Engineer: The target is UPF0125 protein CMD39_08855, from Pseudomonadota.

Target sequence: MTVEVVCARPDRQDLVTLTLPAGATVADALDQMAGRAPFAALDLAGMPVGVFGDRVARSRPLVHGDRVELYRPLAIDPREARRRRASGRSG

Starting nanobody, numbered sequentially along the chain: QVQLVESGGGVVQAGGSLRLSCAASGSISNIHRMAWYRQAPGNVRRLVAAITVRLGMLNYEDSVRGRFTISRDNAENTVSLQMNSLKPEDTAIYYCNVYLLLDDDDYPRQSWGQGTQVTVSS

Predicted structure:
């Protein structure tokens, strides 16, 4: 079966098409992308995931044509977190 | 909890071979993926090879493809990495890793071995 994996970002989208065995799950798709471009720099295990806009468990079975969506949490930029610590907490 | 015991590291000359082994024990029924990672001095830990438990799906880092082979023994919950044609750039601490996929968690849980040193001399 053929599925897509995308990283849903406000300003850009990376998309990869995968061919997977029948019975593969969301977890199986993410394992194929681990350590590989375009997602090599992402911590896939720590990212929320969905299919067609709905959050799903990694154990969810996939079917042909599914699109697995990796969501970046709205995390504070490391430089912004450093700025916040510098401005108030230490002193 | 899953415990991981690695073995097989050591010192070898370039062009040589080593076989790493990792045995998993404890709460092993939820293991989804078994993998090897490596970390060279001054670098981040990176995936070397992985195999999924249910479907046997493989993922290799490009630099080791064709030289390294990951394999798993279902009966023993053991994952091995056969490393052939070793190069000095393969020198690193190699870590066994498992991903456990629990029904109620959005994210996999991980367990790591203590690491085994592989040193390839030129």
């Amino acid at each position: 079966m053929t599925v897509e994996v995308v990283c849903a970002r406000p300003d850009r989208q990376d998309l990869v098409t995968l061919t997977l065995p029948a019975g593969a799950t969301v977890a199986d798709a993410l394992d194929q992308m681990a350590g590989r471009a375009p997602f090599a720099a992402l911590d896939l295990a720590g990212m929320p995931v969905g299919v067609f806009g709905d959050r799903v468990a990694r154990s969810r079975p996939l079917v042909h044509g599914d699109r697995v969506e990796l969501y970046r949490p709205l995390a504070i930029d490391p430089r912004e977190a450093r700025r916040r610590r510098a401005s108030g907490r230490s002193g | 909890q899953v415990q991981l015991v690695e073995s097989g590291g050591g010192v070898v000359q370039a062009g040589g071979s080593l076989r790493l082994s990792c045995a998993a024990s404890g709460s092993i029924s939820n293991i989804h993926r078994m993998a090897w990672y490596r970390q060279a001095p001054g670098n981040v830990r990176r995936l070397v090879a992985a195999i999924t438990v249910r479907l046997g799906m493989l993922n290799y880092e490009d630099s080791v493809r064709g030289r390294f082979t990951i394999s798993r023994d279902n009966a023993e919950n053991t994952v091995s990495l056969q490393m052939n044609s070793l190069k000095p750039e393969d020198t690193a601490i190699y870590y066994c890793n498992v991903y456990l996929l629990l029904d109620d968690d959005d994210y996999p849980r991980q367990s790591w071995g203590q690491g085994t040193q592989v040193t390839v001399s030129s």

All structures and binding outcomes here are computed predictions, and none has been measured.

Engineer: What does the first step, Leu55Phe + Tyr107His, do to the nanobody?

Analyst: Predicted affinity is lower. In the parent sequence, the best design so far, Leu55 in CDR2 rests against the target's Ala24, and Tyr107 in CDR3 lies on its Gly46, Met47 and Pro48. The variant has no reliable pose, so I can't say which swap is responsible. Neither is kept.

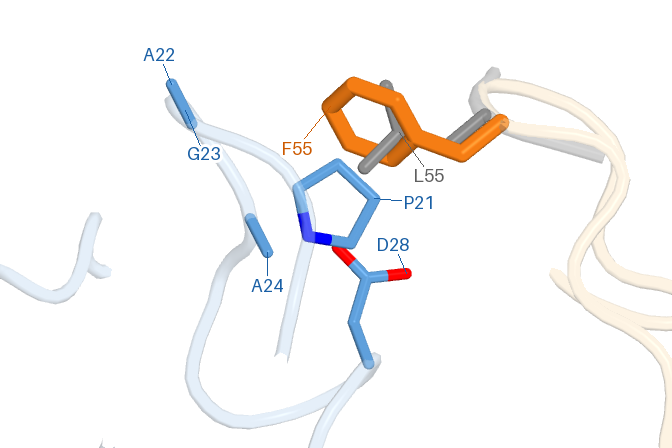
Leu55Phe near the target's Gly23 and Ala24, with the old side chain gray, the new one orange and target residues blue. In every panel, a dashed line is a polar contact in that particular model; the text goes by what most predictions agree on, which may be fewer bonds.

Engineer: What about Met57Leu, in CDR2?

Analyst: The modelled interface improves, and this becomes the parent sequence. Methionine touches the target's Pro21, Asp28 and Gln32, while leucine keeps only Pro21 and Asp28. Added contact doesn't explain the gain, though a shorter, less flexible hydrophobic side chain may settle there more easily.

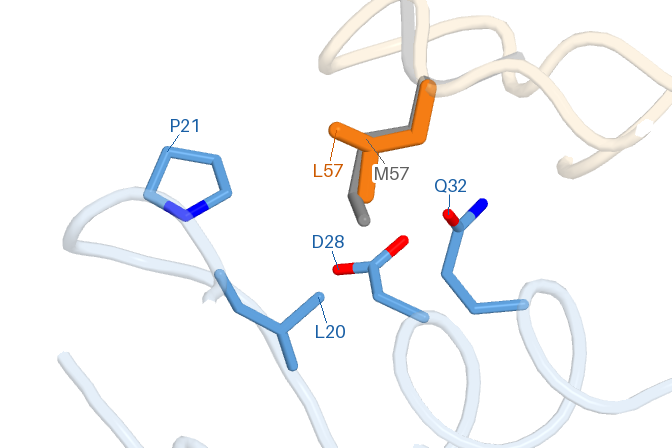
Met57Leu with the target's Leu20, Pro21, Asp28 and Gln32.

Engineer: And Tyr107Val?

Analyst: That is a predicted loss. The tyrosine spreads over the target's Gly46, Met47, Pro48 and Arg58, whereas valine only grazes Ala45 and Arg58. This patch seems to suit a broad ring, which a small branched side chain can't replace. Tyrosine stays.

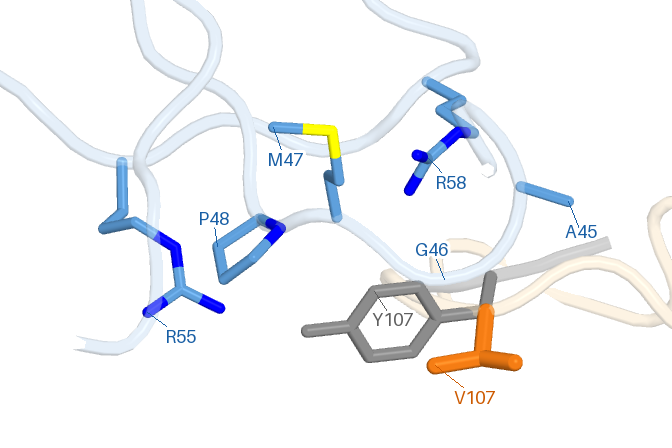
Tyr107Val beside the target's Ala45 to Pro48 and Arg58.

Engineer: How does His32Pro fare, in CDR1?

Analyst: Predicted affinity falls sharply, so it is dropped. The histidine sits against Ala27 on a target helix and hydrogen bonds to Asp31 there. No trustworthy pose emerges with proline. Its side chain can't make that bond, and its rigid backbone may also distort the loop.

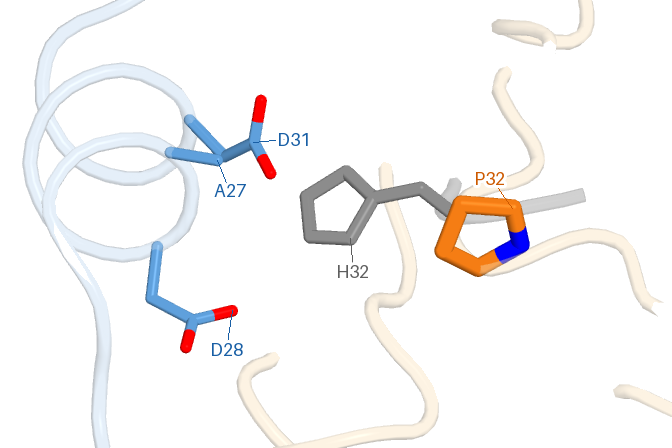
His32Pro laid onto the earlier design's pose, near the target's Ala27, Asp28 and Asp31.

Engineer: What happens with Leu55Thr?

Analyst: It comes out far behind in the prediction. Leucine makes a nonpolar contact with the target's Ala24, and with threonine the binder can't be placed with confidence. A shorter, more polar side chain presumably covers that spot poorly. The parent sequence is unchanged.

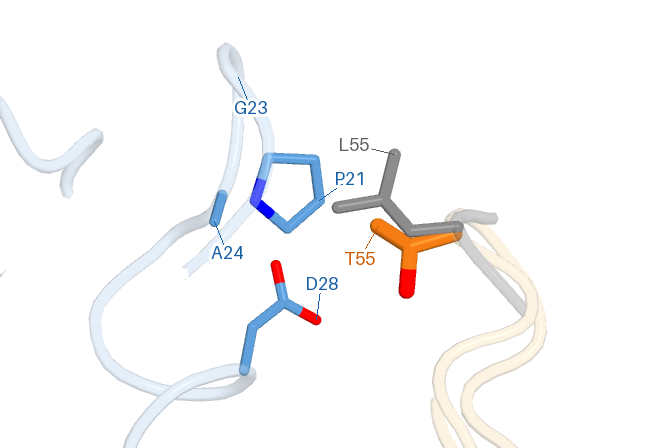
Leu55Thr laid onto the earlier design's pose, by the target's Pro21, Gly23, Ala24 and Asp28.

Engineer: The next step is Pro108Asp, in CDR3.

Analyst: The modelled interface deteriorates badly. Proline nestles against the target's Ala45 and Arg58. Aspartate trades that for a salt bridge to Arg58, and the binder's Arg33 and Asp106 also pair with the target's Asp31 and Arg55. But the neighboring Tyr107 loses the target's Met47. I infer that proline's packing and its hold on the loop matter more than the extra charge pairs, and it stays.

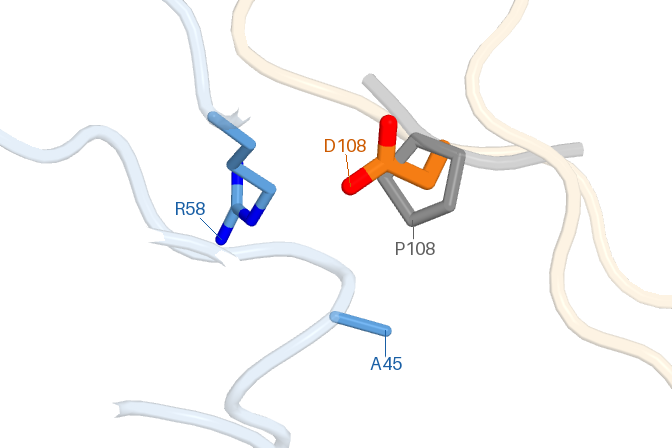
Pro108Asp with the target's Ala45 and Arg58.

Engineer: What about His32Tyr + Leu55Met?

Analyst: Predicted affinity is lower, and the pair is set aside. Tyr32 still leans on the target's Ala27 but lacks histidine's hydrogen bond to Asp31, which instead forms a salt bridge with the binder's Arg33. Met55 extends beyond the target's Ala24 to Pro21 and Gly23. The missing hydrogen bond is a plausible cause, though the swaps can't be separated here.

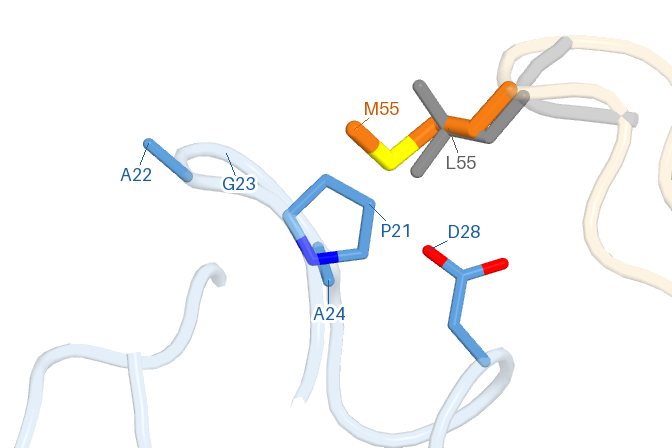
Leu55Met near the target's Pro21, Gly23 and Ala24.

Engineer: And Tyr99Glu + Asp103Pro, both in CDR3?

Analyst: Predicted affinity is about the same. Tyr99 rests on the target's Ala45, while glutamate puts a negative charge near its Asp31. Asp103 hydrogen bonds through the backbone to the target's Ser59, which proline only brushes. The binder's Arg33 gains a salt bridge to Asp31. These effects may offset one another, and neither swap is adopted from this step.

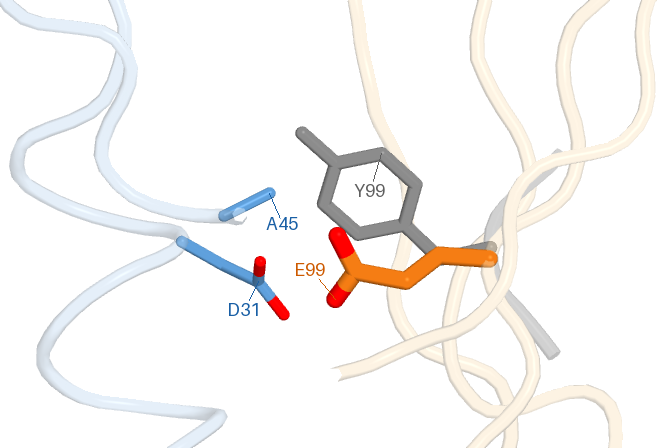
Tyr99Glu with the target's Asp31 and Ala45.

Engineer: What does Leu57Phe do?

Analyst: It brings a large predicted loss. Leucine fits against the target's Pro21 and Asp28, and the phenylalanine variant has no dependable pose. The ring may be too bulky for that space, so leucine remains.

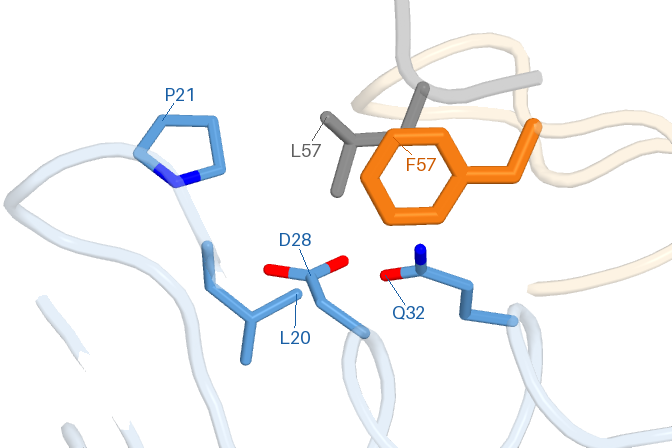
Leu57Phe among the target's Leu20, Pro21, Asp28 and Gln32.

Engineer: How about Asp106Glu, in CDR3?

Analyst: Predicted affinity rises, and the swap joins the parent sequence. Aspartate has a backbone hydrogen bond to the target's Arg58, but the salt bridge to Arg55 seen in the starting design is absent by now. Glutamate makes both, and the binder's Asp105 gains a backbone-to-backbone hydrogen bond with Arg58. The extra methylene probably lets the acid reach Arg55 while the loop lies comfortably against the target.

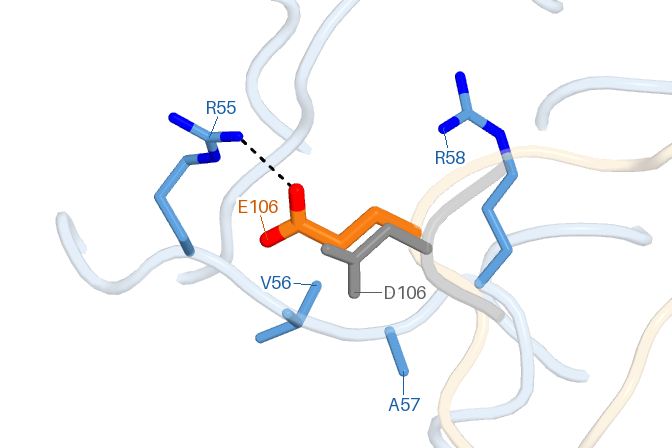
Asp106Glu alongside the target's Arg55 to Arg58.

Engineer: What comes of Leu58Gln + Asp105Tyr?

Analyst: The pair comes out far behind in the prediction and is discarded. Leu58, in CDR2, has a backbone hydrogen bond to the target's Gln32, which glutamine hardly touches. Tyr105 loses aspartate's backbone bond with the target's Arg58 and just skims Arg55. Side-chain changes can apparently shift the backbone out of bonding range, but I can't divide the loss between them.

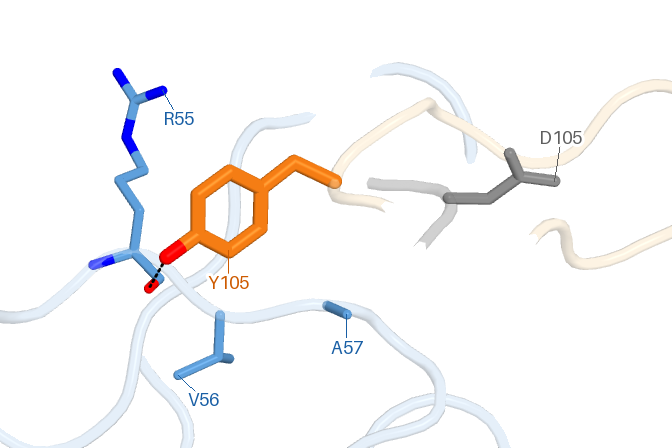
Asp105Tyr near the target's Arg55, Val56 and Ala57.

Engineer: And Asn59Ser, in CDR2?

Analyst: Predicted affinity is much lower. Asparagine hydrogen bonds to the target's backbone at Asp31 and Ala34, while serine makes only glancing contact with Asp31 and Gln32. Serine is probably too short to stand in for the amide. A new salt bridge from the binder's Arg33 to Asp31 doesn't compensate, so asparagine is retained.

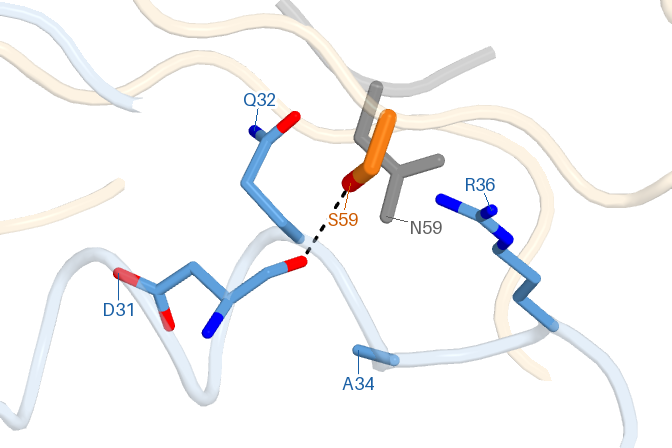
Asn59Ser with the target's Asp31, Gln32, Ala34 and Arg36.

Engineer: What about Leu57Ile?

Analyst: The modelled interface deteriorates greatly, and leucine stays. Isoleucine still meets the target's Pro21 and Asp28, but other contacts go. The binder's Leu47 leaves the target's Ala34, its Thr52 leaves Asp31, and its Arg54 loses the salt bridge to Asp28. Since the side chains are the same size, I suspect that branching next to the backbone changes how CDR2 sits.

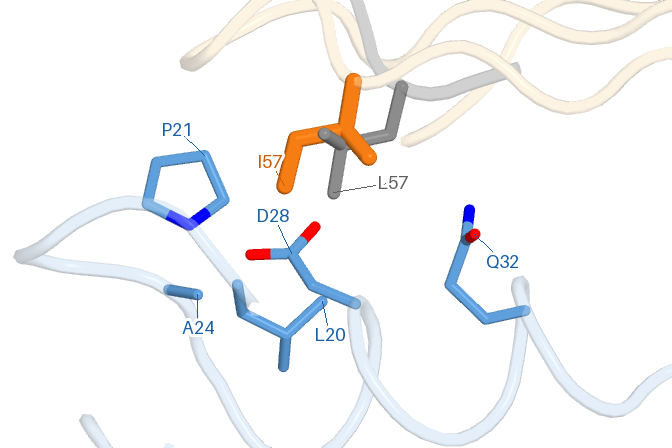
Leu57Ile amid the target's Pro21, Ala24, Asp28 and Gln32.

Engineer: How does Arg33His + Asn59Ser do?

Analyst: It is a large predicted loss and isn't carried forward. In the parent sequence, Arg33 of CDR1 lies against the target's Asp31, and Asn59 bonds to the backbone of Asp31 and Ala34. The variant's pose is too uncertain to read. Asn59Ser alone already costs a great deal, so this says little about histidine at 33.

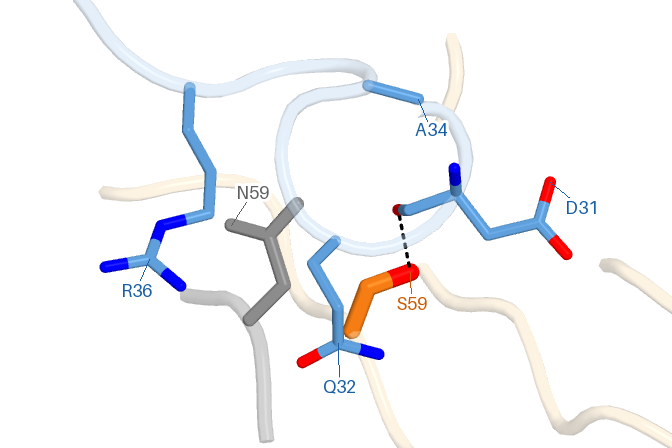
Asn59Ser near the target's Asp31, Gln32, Ala34 and Arg36.

Engineer: What does Tyr99Phe change?

Analyst: Predicted affinity is essentially unchanged. Either ring rests on the target's Ala45, which suggests that the hydroxyl contributes little. The parent sequence keeps tyrosine.

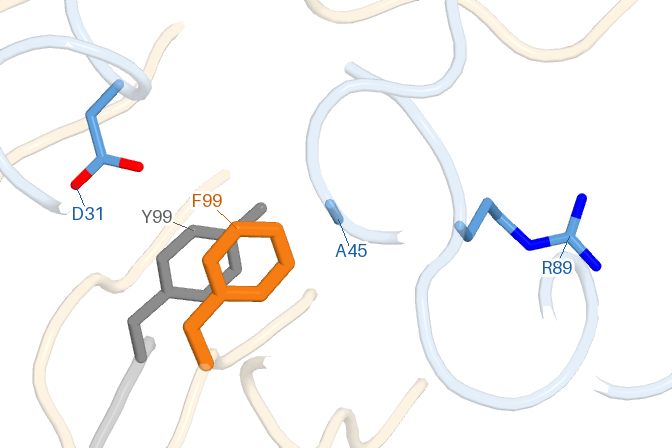
Tyr99Phe with the target's Asp31, Ala45 and Arg89.

Engineer: And Leu58Ser?

Analyst: Predicted affinity falls steeply, so it isn't kept. Serine preserves the backbone hydrogen bond to the target's Gln32, and the binder's Asn59 even adds packing against Gln32 and Arg36. The contacts don't explain this result. Leucine may support the binder's own structure around CDR2, which would also fit the step with glutamine there.

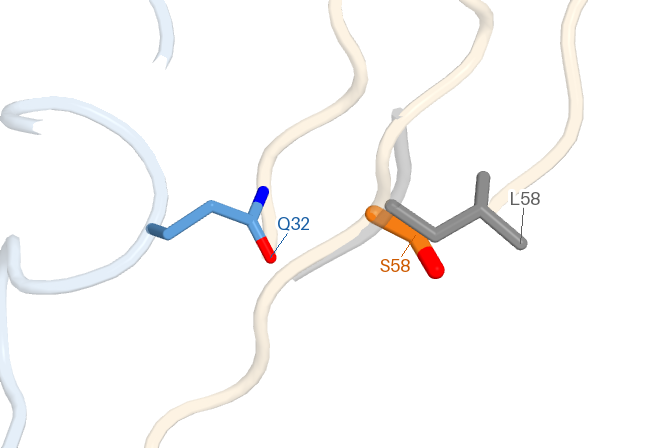
Leu58Ser next to the target's Gln32.

Engineer: What about Asp103Pro + Tyr107Phe?

Analyst: This comes out ahead in the prediction, and both swaps enter the parent sequence. Phenylalanine covers the target's Gly46, Met47 and Pro48 just as tyrosine does. Proline gives up the backbone hydrogen bond to the target's Ser59 and only brushes Ala57 and Ser59, and the binder's Leu101 also loses Ser59. The gain isn't evident from the contacts. A stiffer loop or a less polar ring could help, but neither swap appears alone, so neither gets the credit.

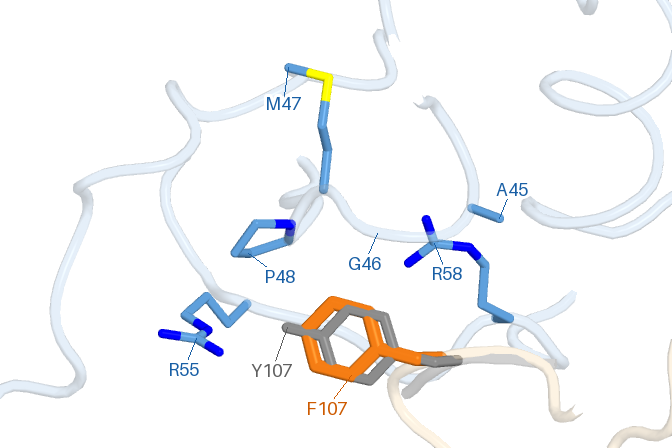
Tyr107Phe with the target's Ala45 to Pro48, Arg55 and Arg58.

Engineer: How does Leu57Phe fare in this parent sequence?

Analyst: Predicted affinity is far lower, as it was earlier. Leucine's fit against the target's Pro21 and Asp28 again gives way to an unreliable pose. The CDR3 changes evidently don't make the ring acceptable here, and the swap is dropped.

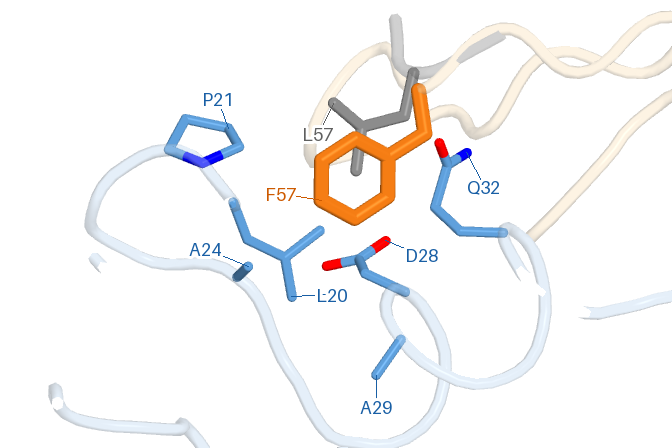
Leu57Phe laid onto the earlier design's pose, near the target's Leu20, Pro21, Asp28 and Gln32.

Engineer: Which design is best overall?

Analyst: The one carrying Met57Leu + Asp103Pro + Asp106Glu + Tyr107Phe. Its predicted affinity is much higher than the starting nanobody's, and its interface is modelled with confidence.

Final sequence: QVQLVESGGGVVQAGGSLRLSCAASGSISNIHRMAWYRQAPGNVRRLVAAITVRLGLLNYEDSVRGRFTISRDNAENTVSLQMNSLKPEDTAIYYCNVYLLLPDDEFPRQSWGQGTQVTVSS

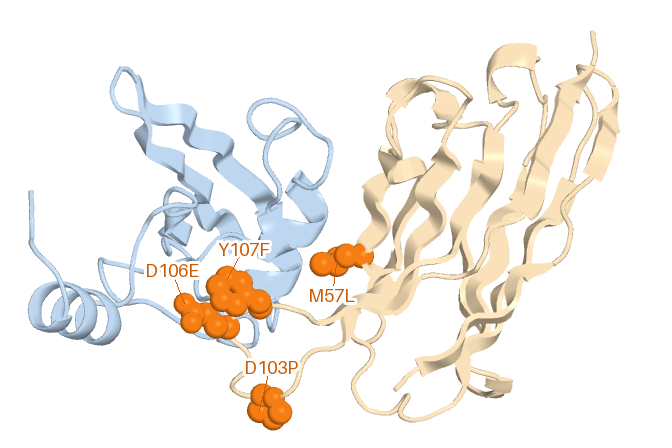
The whole final complex, with the target pale blue, the binder pale orange and side chains that differ from the start as orange spheres.

Engineer: So what does this target want from a binder?

Analyst: The predictions favor a close fit in two regions. The first is the target's helix from Ala27 to Gln32 and the loops beside it, held mainly by CDR1 and CDR2. There they favor histidine at binder position 32 to bond with Asp31, and asparagine at 59 to reach the target's backbone. Leucine does best among the residues tried at 55, 57 and 58, with 57 especially sensitive to shape. The binder's Arg54 pairs with the target's Asp28, and its framework Asp62 with Arg36, though no swap tests either.

The second region is the target's Ala45 to Pro48 together with Arg55 to Ser59, held by CDR3. The predictions favor glutamate at binder position 106 to reach Arg55, a phenylalanine or tyrosine ring at 107, and proline at 108. The best design also has Asp105 bonding to the backbone of Arg58, and proline at 103. Position 99 looks comparatively tolerant.

They disfavor proline at 32, an aromatic ring or isoleucine at 57, short polar side chains at 55, 58 and 59, and valine at 107. They also disfavor giving up proline at 108 for a salt bridge, since added charge pairs don't appear to make up for lost packing or hydrogen bonds on this target.